Side-chain swaps in a minibinder for a ribosomal subunit interface protein

The target is the ribosomal subunit interface protein from Saccharophagus degradans.

Target sequence: MIVSIAFRDSAEDAALRYTVAAECMSFARVNDTITRIEVAFRQSDIAPTQIAHCHIAIYLSNQTKVDCSAQHCSEEAAFYLAVEYALNKLFRLQTVKKRTRNGVKSLA

Starting binder: NNETEFTLDFVELIKFILEYAEENDVSAAELKKIIKYAYDLADSARDSDNDPEAIDDVLKLLEKAEKKLEKLENQ

The two are predicted to dock like this:
């Protein structure tokens, strides 16, 4: 698994890097087919408000890609929203993959 | 000039997390979780073609993290 963390038009923050790194470890425990995670932060240039953007891309060993984006007033808040979206997508894909792999879905 | 990028493989990711936890305040519960995850990942990395010096660095950091956890639990 490779993790890429990019700060685009924003200052790097060691605490934020740690938060992202720790969450990426948690992704690996949820789904062992993850090969790469890309996290990118960007500040929006919308005056007079400052809006942080976070984009998460997750690459799976079956070449499936999950993309999520979120916005918030801070980079950390935008990241946690994007994580929530990414986890929901991963769980849905993992459920579909198990059904396809086993040929079994809920029999009801 | 505000564009920076960090690319970490699995071993570098674990090393960064453990170094941060050594230098900063983390709860005993978070540290315990990190230690467990790091051991599981280091065992997987040992079975692959990873740099043995990097794995040794991780194991040394894990020992320090375990000592810190013991101190936190004895407070």
């Amino acid at each position: 698994m490779i993790v890429s963390i990019a700060f685009r038009d924003s200052a790097e923050d060691a605490a934020l890097r740690y938060t992202v790194a720790a969450e990426c470890m948690s992704f690996a425990r949820v789904n062992d087919t993850i090969t790469r995670i890309e996290v990118a932060f960007r500040q929006s240039d919308i005056a007079p408000t400052q809006i942080a953007h976070c984009h998460i891309a997750i690459y799976l060993s079956n070449q499936t890609k999950v993309d999520c984006s979120a916005q918030h007033c801070s980079e950390e808040a935008a990241f946690y929203l994007a994580v929530e979206y990414a986890l929901n997508k991963l769980f849905r894909l993992q459920t579909v993959k198990k059904r396809t792999r086993n040929g079994v879905k809920s029999l009801a | 000039n505000n564009e920076t990028e960090f690319t970490l493989d699995f071993v570098e990711l674990i090393k960064f997390i453990l170094e941060y936890a050594e230098e900063n305040d983390v709860s005993a519960a978070e540290l315990k979780k990190i230690i467990k995850y790091a051991y599981d990942l280091a065992d997987s990395a040992r079975d692959s073609d990873n740099d043995p010096e990097a794995i040794d660095d991780v194991l040394k950091l894990l020992e320090k993290a375990e000592k810190k956890l013991e101190k936190l639990e004895n407070q």

All structures and binding effects here are computer predictions, not measurements.

The first candidate swaps K to R at position 36 of the starting binder, our initial parent sequence. This second-helix lysine sits near the target's R29, another positive charge. Predicted binding is unchanged, and the swap is dropped. Binder Y37 picks up contact with target S26, but arginine presumably preserves any repulsion from R29.

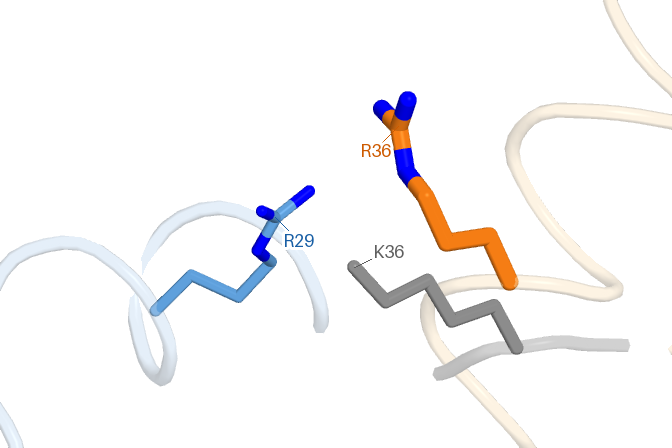
K to R at position 36 near target R29, with the old side chain gray, the new one orange and target residues blue. The close-ups each come from a single predicted structure, whose polar contacts are dashed; the description keeps to bonds found in a majority of the models.

Next is F to G at position 6, in the binder's strand. The phenylalanine pairs its backbone with target I5 and rests against F7, E12 and R17. The modelled interface deteriorates. Glycine keeps the backbone hydrogen bond, so the lost ring packing is the likely cause.

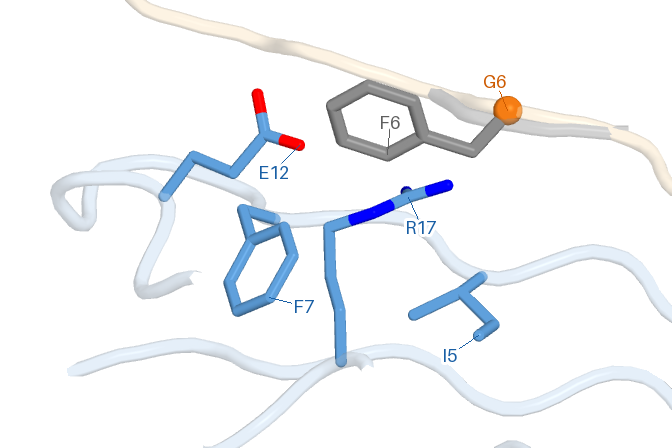
F to G at position 6, with target I5, F7, E12 and R17.

In the first helix, I to G at position 17 replaces a side chain lying against target A21 and M25. The predicted loss is large, and no reliable bound arrangement emerges. Glycine probably both leaves a hydrophobic gap and weakens the helix.

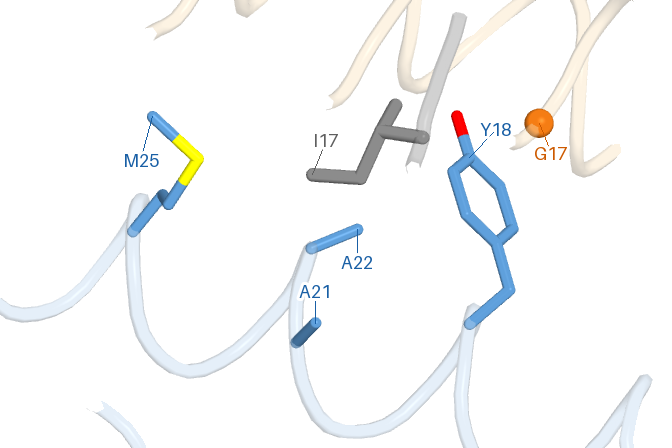
I to G at position 17, with target Y18, A21, A22 and M25.

Another candidate combines L to H at position 8 with Y to N at position 37. Binder L8 pairs with the backbone of target V3, while Y37, in the second helix, touches target M25 and R29. The modelled interface improves, and this becomes the parent sequence. H8 keeps the pairing. N37 retains the packing and adds hydrogen bonds to target S26 and R29, and binder L41 now reaches target A28. A small amide plausibly suits this polar spot, though this comparison cannot separate the swaps.

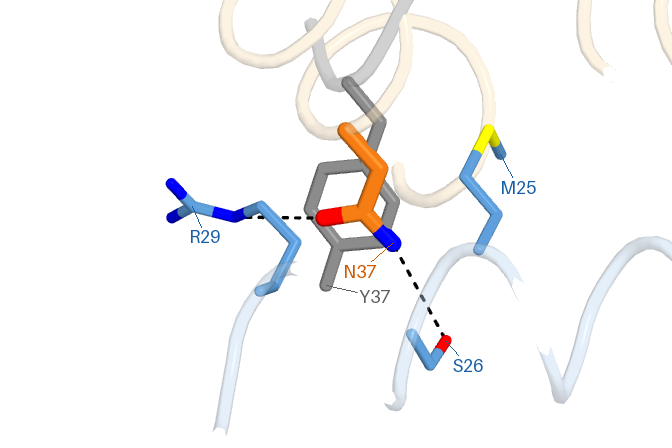
Y to N at position 37, with target M25, S26 and R29.

I to V at position 17 trims a residue that now contacts target A21, A22 and M25. The candidate is predicted to bind better, and valine is carried forward. It keeps those partners and adds target Y18, while target M25 gains contact with binder I14 and loses it with N37. A slightly smaller hydrophobic group may let the helices settle together while supplying packing that glycine cannot.

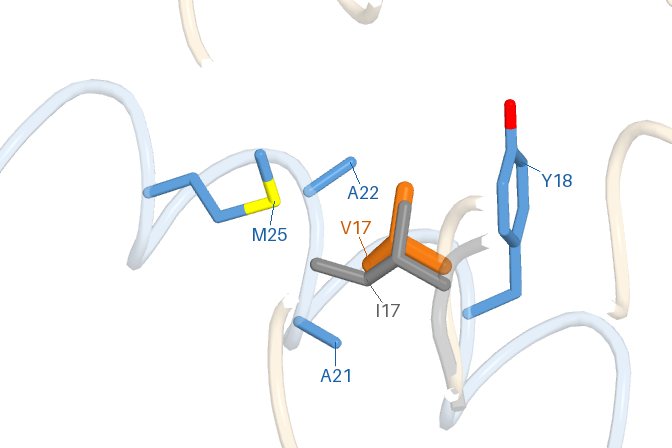
I to V at position 17, with target Y18, A21, A22 and M25.

Now take E to A at position 3 together with A to E at position 21. In the strand, E3 leans on target R8, and the binder's A21, in the first helix, grazes target Y18. Predicted binding is sharply reduced. The binder cannot be placed with confidence, so there are no contacts to show which swap is responsible.

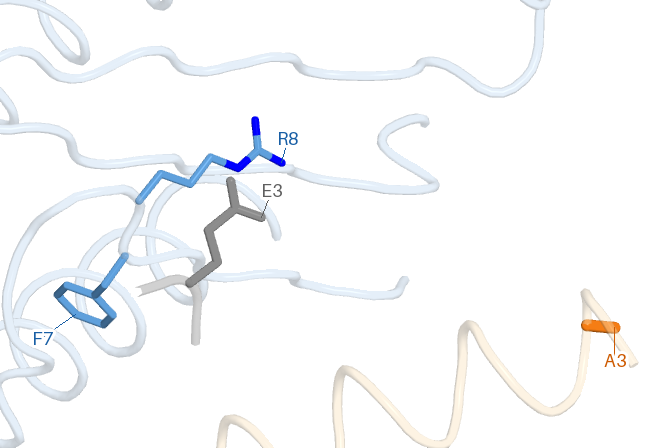
E to A at position 3, overlaid on the parent's pose, with target F7 and R8.

I to R at position 14 alters a first-helix contact with target M25. There is no clear predicted change, and isoleucine stays. Arginine still touches M25, probably through its nonpolar stem. Binder L13 and N37 also meet that methionine, while Y20 loses target A14.

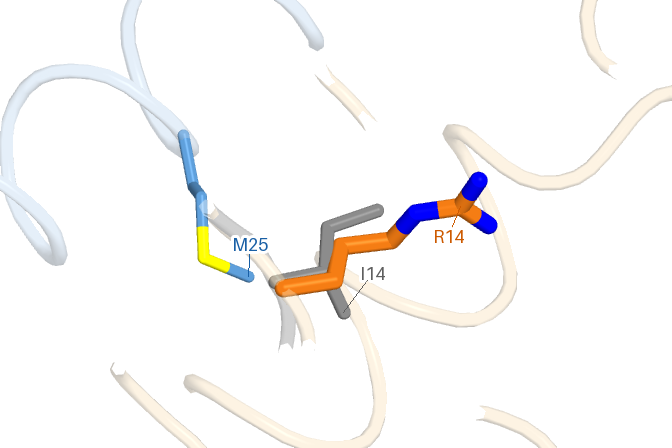
I to R at position 14, with target M25.

E to D at position 3 and A to G at position 21 revisit the residues beside target R8 and Y18, respectively. The modelled interface holds about level, and neither is kept. D3 still touches R8 and hydrogen-bonds to the backbone of target D9, but approaches its negative charge. G21 has no stable partner. Binder L13 gains target M25, while Y20 and I34 lose target A14 and Y18. These changes may cancel out.

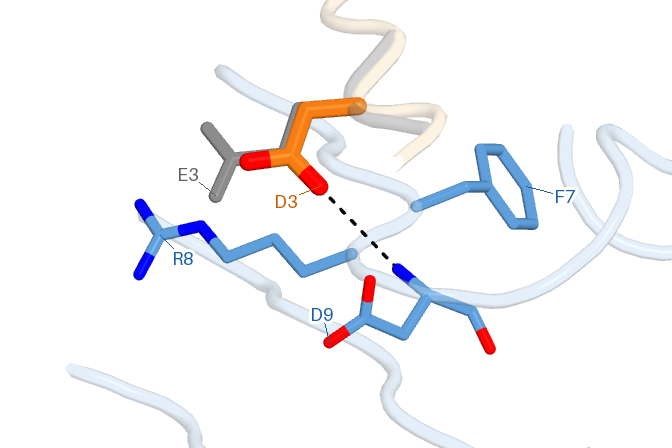
E to D at position 3, with target F7, R8 and D9.

F to L at position 10 affects a first-helix residue that bonds to the backbone of target M1 and lies against M1 and A28. This brings a predicted gain, and leucine joins the parent sequence. Only the backbone bond remains, so the contacts do not explain the gain. Leucine may simply be easier to fit where strand meets helix.

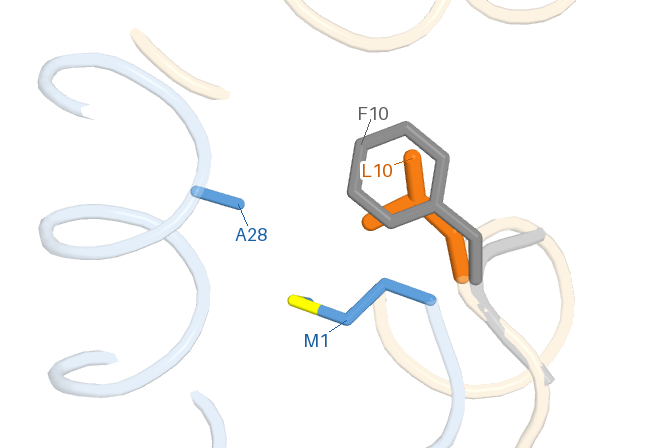
F to L at position 10, with target M1 and A28.

H to L at position 8 restores the original residue where histidine pairs with target V3. Predicted binding is unchanged, so H8 stays. The backbone bond forms with either side chain, which suggests that N37 drove the earlier joint gain.

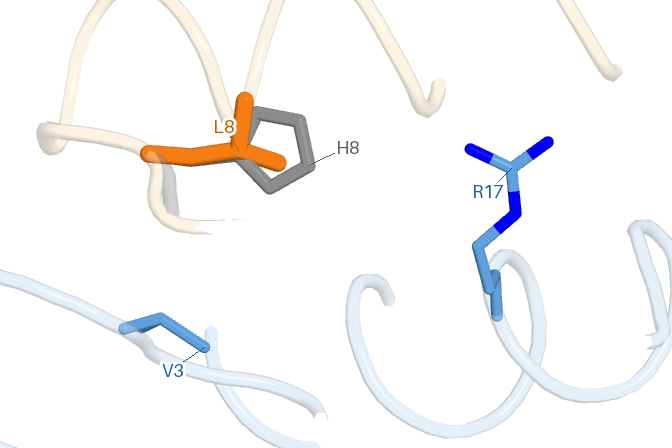
H to L at position 8, with target V3 and R17.

In the second helix, E to A at position 30 replaces a glutamate hydrogen-bonded to target Y18. The candidate is predicted to bind about as well and is not adopted. Alanine only brushes the tyrosine. The bond seems to contribute little, perhaps because water competes for it.

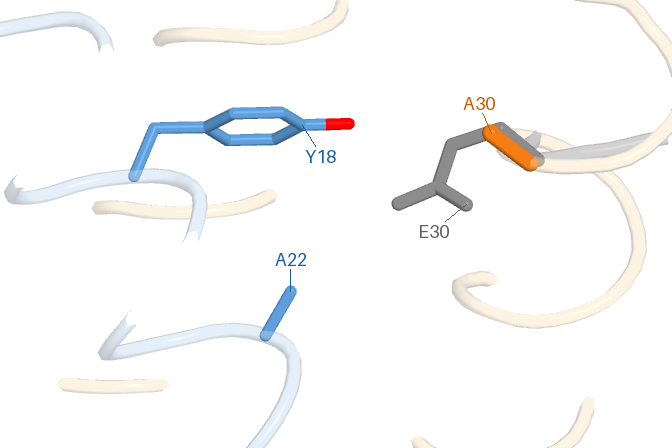
E to A at position 30, with target Y18 and A22.

I to F at position 14 again changes the isoleucine resting on target M25. The modelled interface deteriorates badly. Phenylalanine still touches M25, so the contacts offer no explanation. Since flexible arginine is tolerated, the rigid ring may be hard to accommodate.

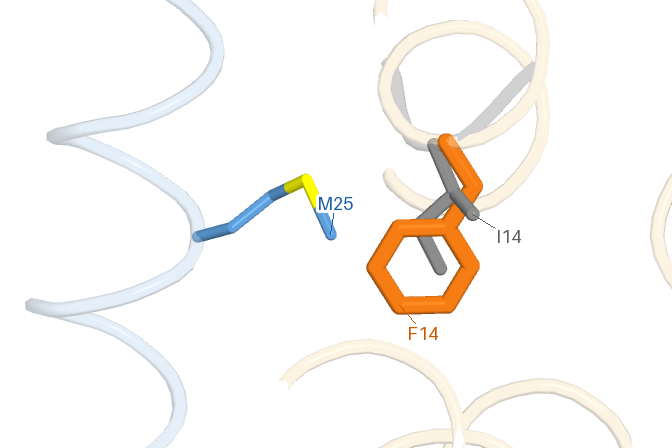
I to F at position 14, with target M25.

A to I at position 38 enlarges a second-helix residue that just skims target M25. Predicted binding is reduced. Isoleucine makes fuller contact with M25, but binder V17 loses target A22, as though the added bulk nudges the helices apart.

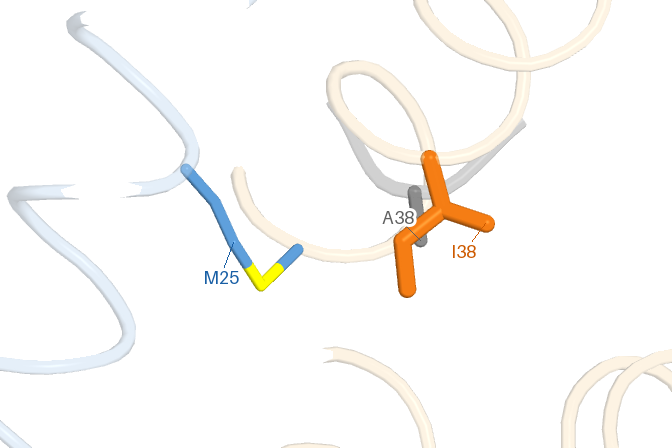
A to I at position 38, with target M25.

The next candidate swaps L to V at both positions 10 and 41. L10 bonds to the backbone of target M1, and L41, in the second helix, covers target M25, A28 and R29. It is predicted to bind worse. V10 keeps its bond, but neither V41 nor binder N37 rests against R29 any longer. Shorter reach at 41 could be responsible, as could valine's weaker helix preference at either site.

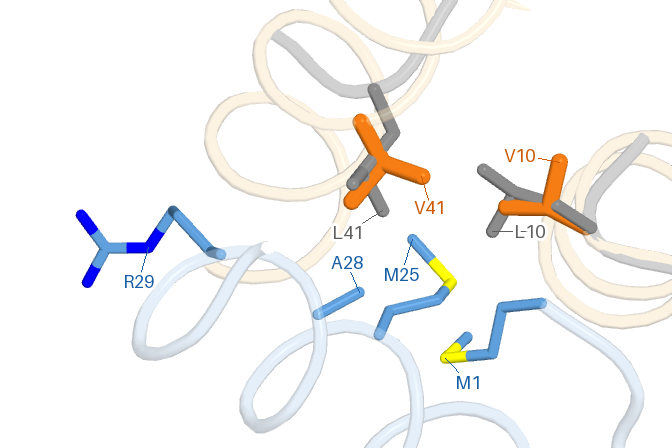
L to V at positions 10 and 41, with target M1, M25, A28 and R29.

I to L at position 34 reshapes a second-helix side chain touching target Y18. The prediction hardly moves, and I34 remains. Leucine holds Y18 and reaches target A22 as binder V17 loses it, apparently an even trade.

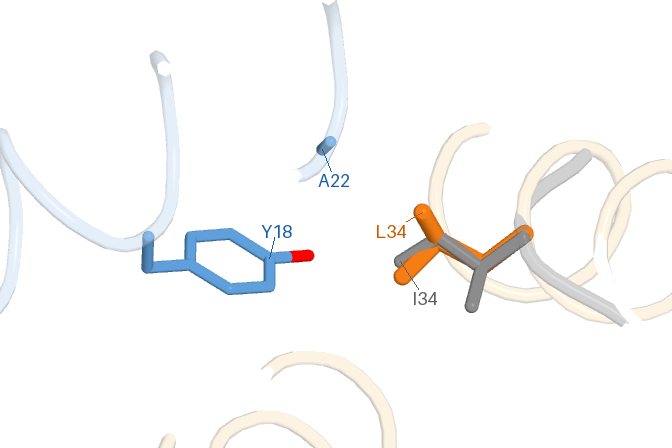
I to L at position 34, with target Y18 and A22.

K to W at position 36 comes with A to I at position 38, replacing the lysine near target R29 and the alanine skimming M25. A large predicted loss follows, with no dependable placement of the binder. I38 is unfavorable alone, and the bulky tryptophan may compound the problem.

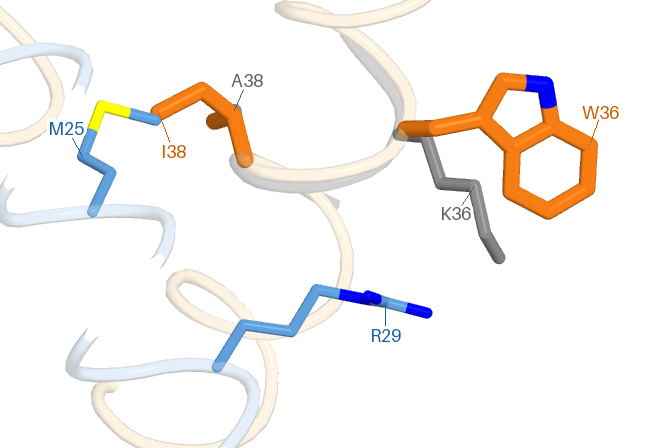
K to W at position 36 and A to I at position 38, overlaid on the parent's pose, with target M25 and R29.

Back in the strand, T to G at position 4 changes a residue paired with target F7. Predicted binding is essentially unchanged, and threonine stays. The pairing survives, although binder N2 loses its backbone bond to target D9 and E3 leaves target R8. This end of the strand seems to tolerate loosening.

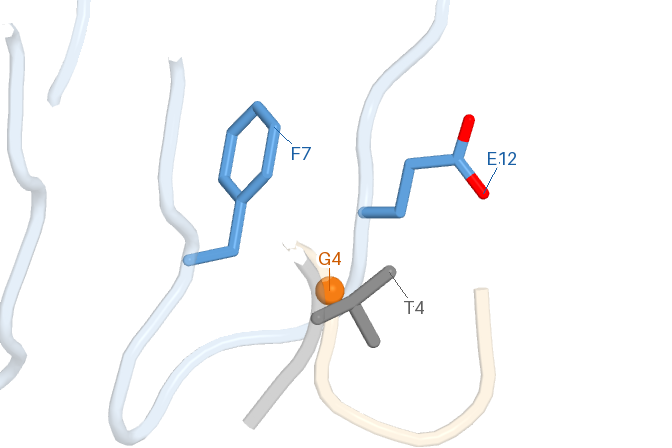
T to G at position 4, with target F7 and E12.

K to Y at position 36 is paired with L to A at position 41. The lysine neighbors target R29, and the leucine covers M25, A28 and R29. The modelled interface deteriorates. Y36 touches and hydrogen-bonds to R29, but A41 scarcely reaches M25, which binder A38 now contacts. Binder N37 trades its hydrogen bond to target S26 for packing, while N2 and V17 lose target D9 and Y18. Lost leucine packing may outweigh the tyrosine's contacts, though neither swap is isolated.

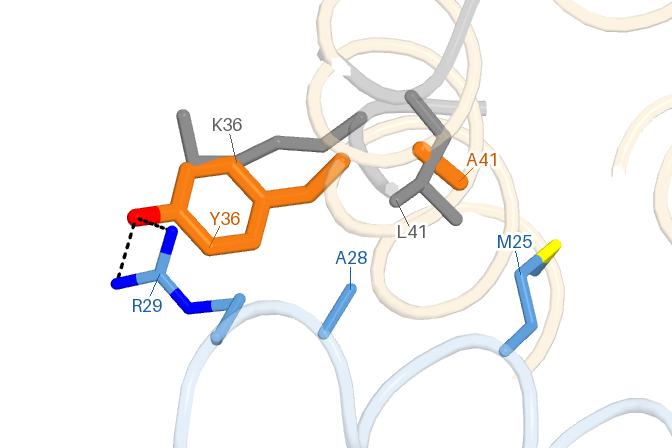
K to Y at position 36 and L to A at position 41, with target M25, A28 and R29.

The best design overall carries H8, L10, V17 and N37. It has a confidently modelled interface and is predicted to bind far better than the start.

Final binder: NNETEFTHDLVELIKFVLEYAEENDVSAAELKKIIKNAYDLADSARDSDNDPEAIDDVLKLLEKAEKKLEKLENQ

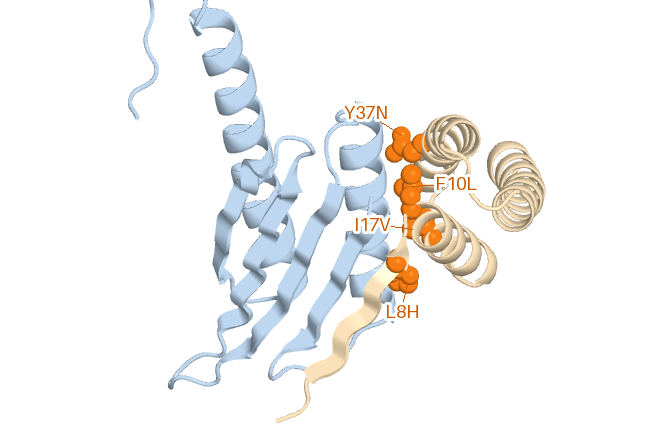
The final complex, with the target pale blue, the binder pale orange and side chains that differ from the start as orange spheres.

For this target, the predictions favor a binder that pairs its backbone along target M1 to D9 and lays two helices over the target helix spanning A14 to R29. In the binder's strand, positions 4 and 8 tolerate the swaps tried, while position 6 benefits from its aromatic ring. Binder L13, F16, Y20 and I34 supply hydrophobic packing, though of these only I34 is varied. Moderate size is favored elsewhere: valine at 17, leucine at 10, and probably asparagine at 37 beside target S26 and R29. Leucine at 41 looks worth keeping, although it only changes alongside other swaps, and the salt bridge from binder D40 to target R29 is untested. The predictions argue against glycine at 6 or 17, and against crowding target M25 with phenylalanine at 14 or isoleucine at 38.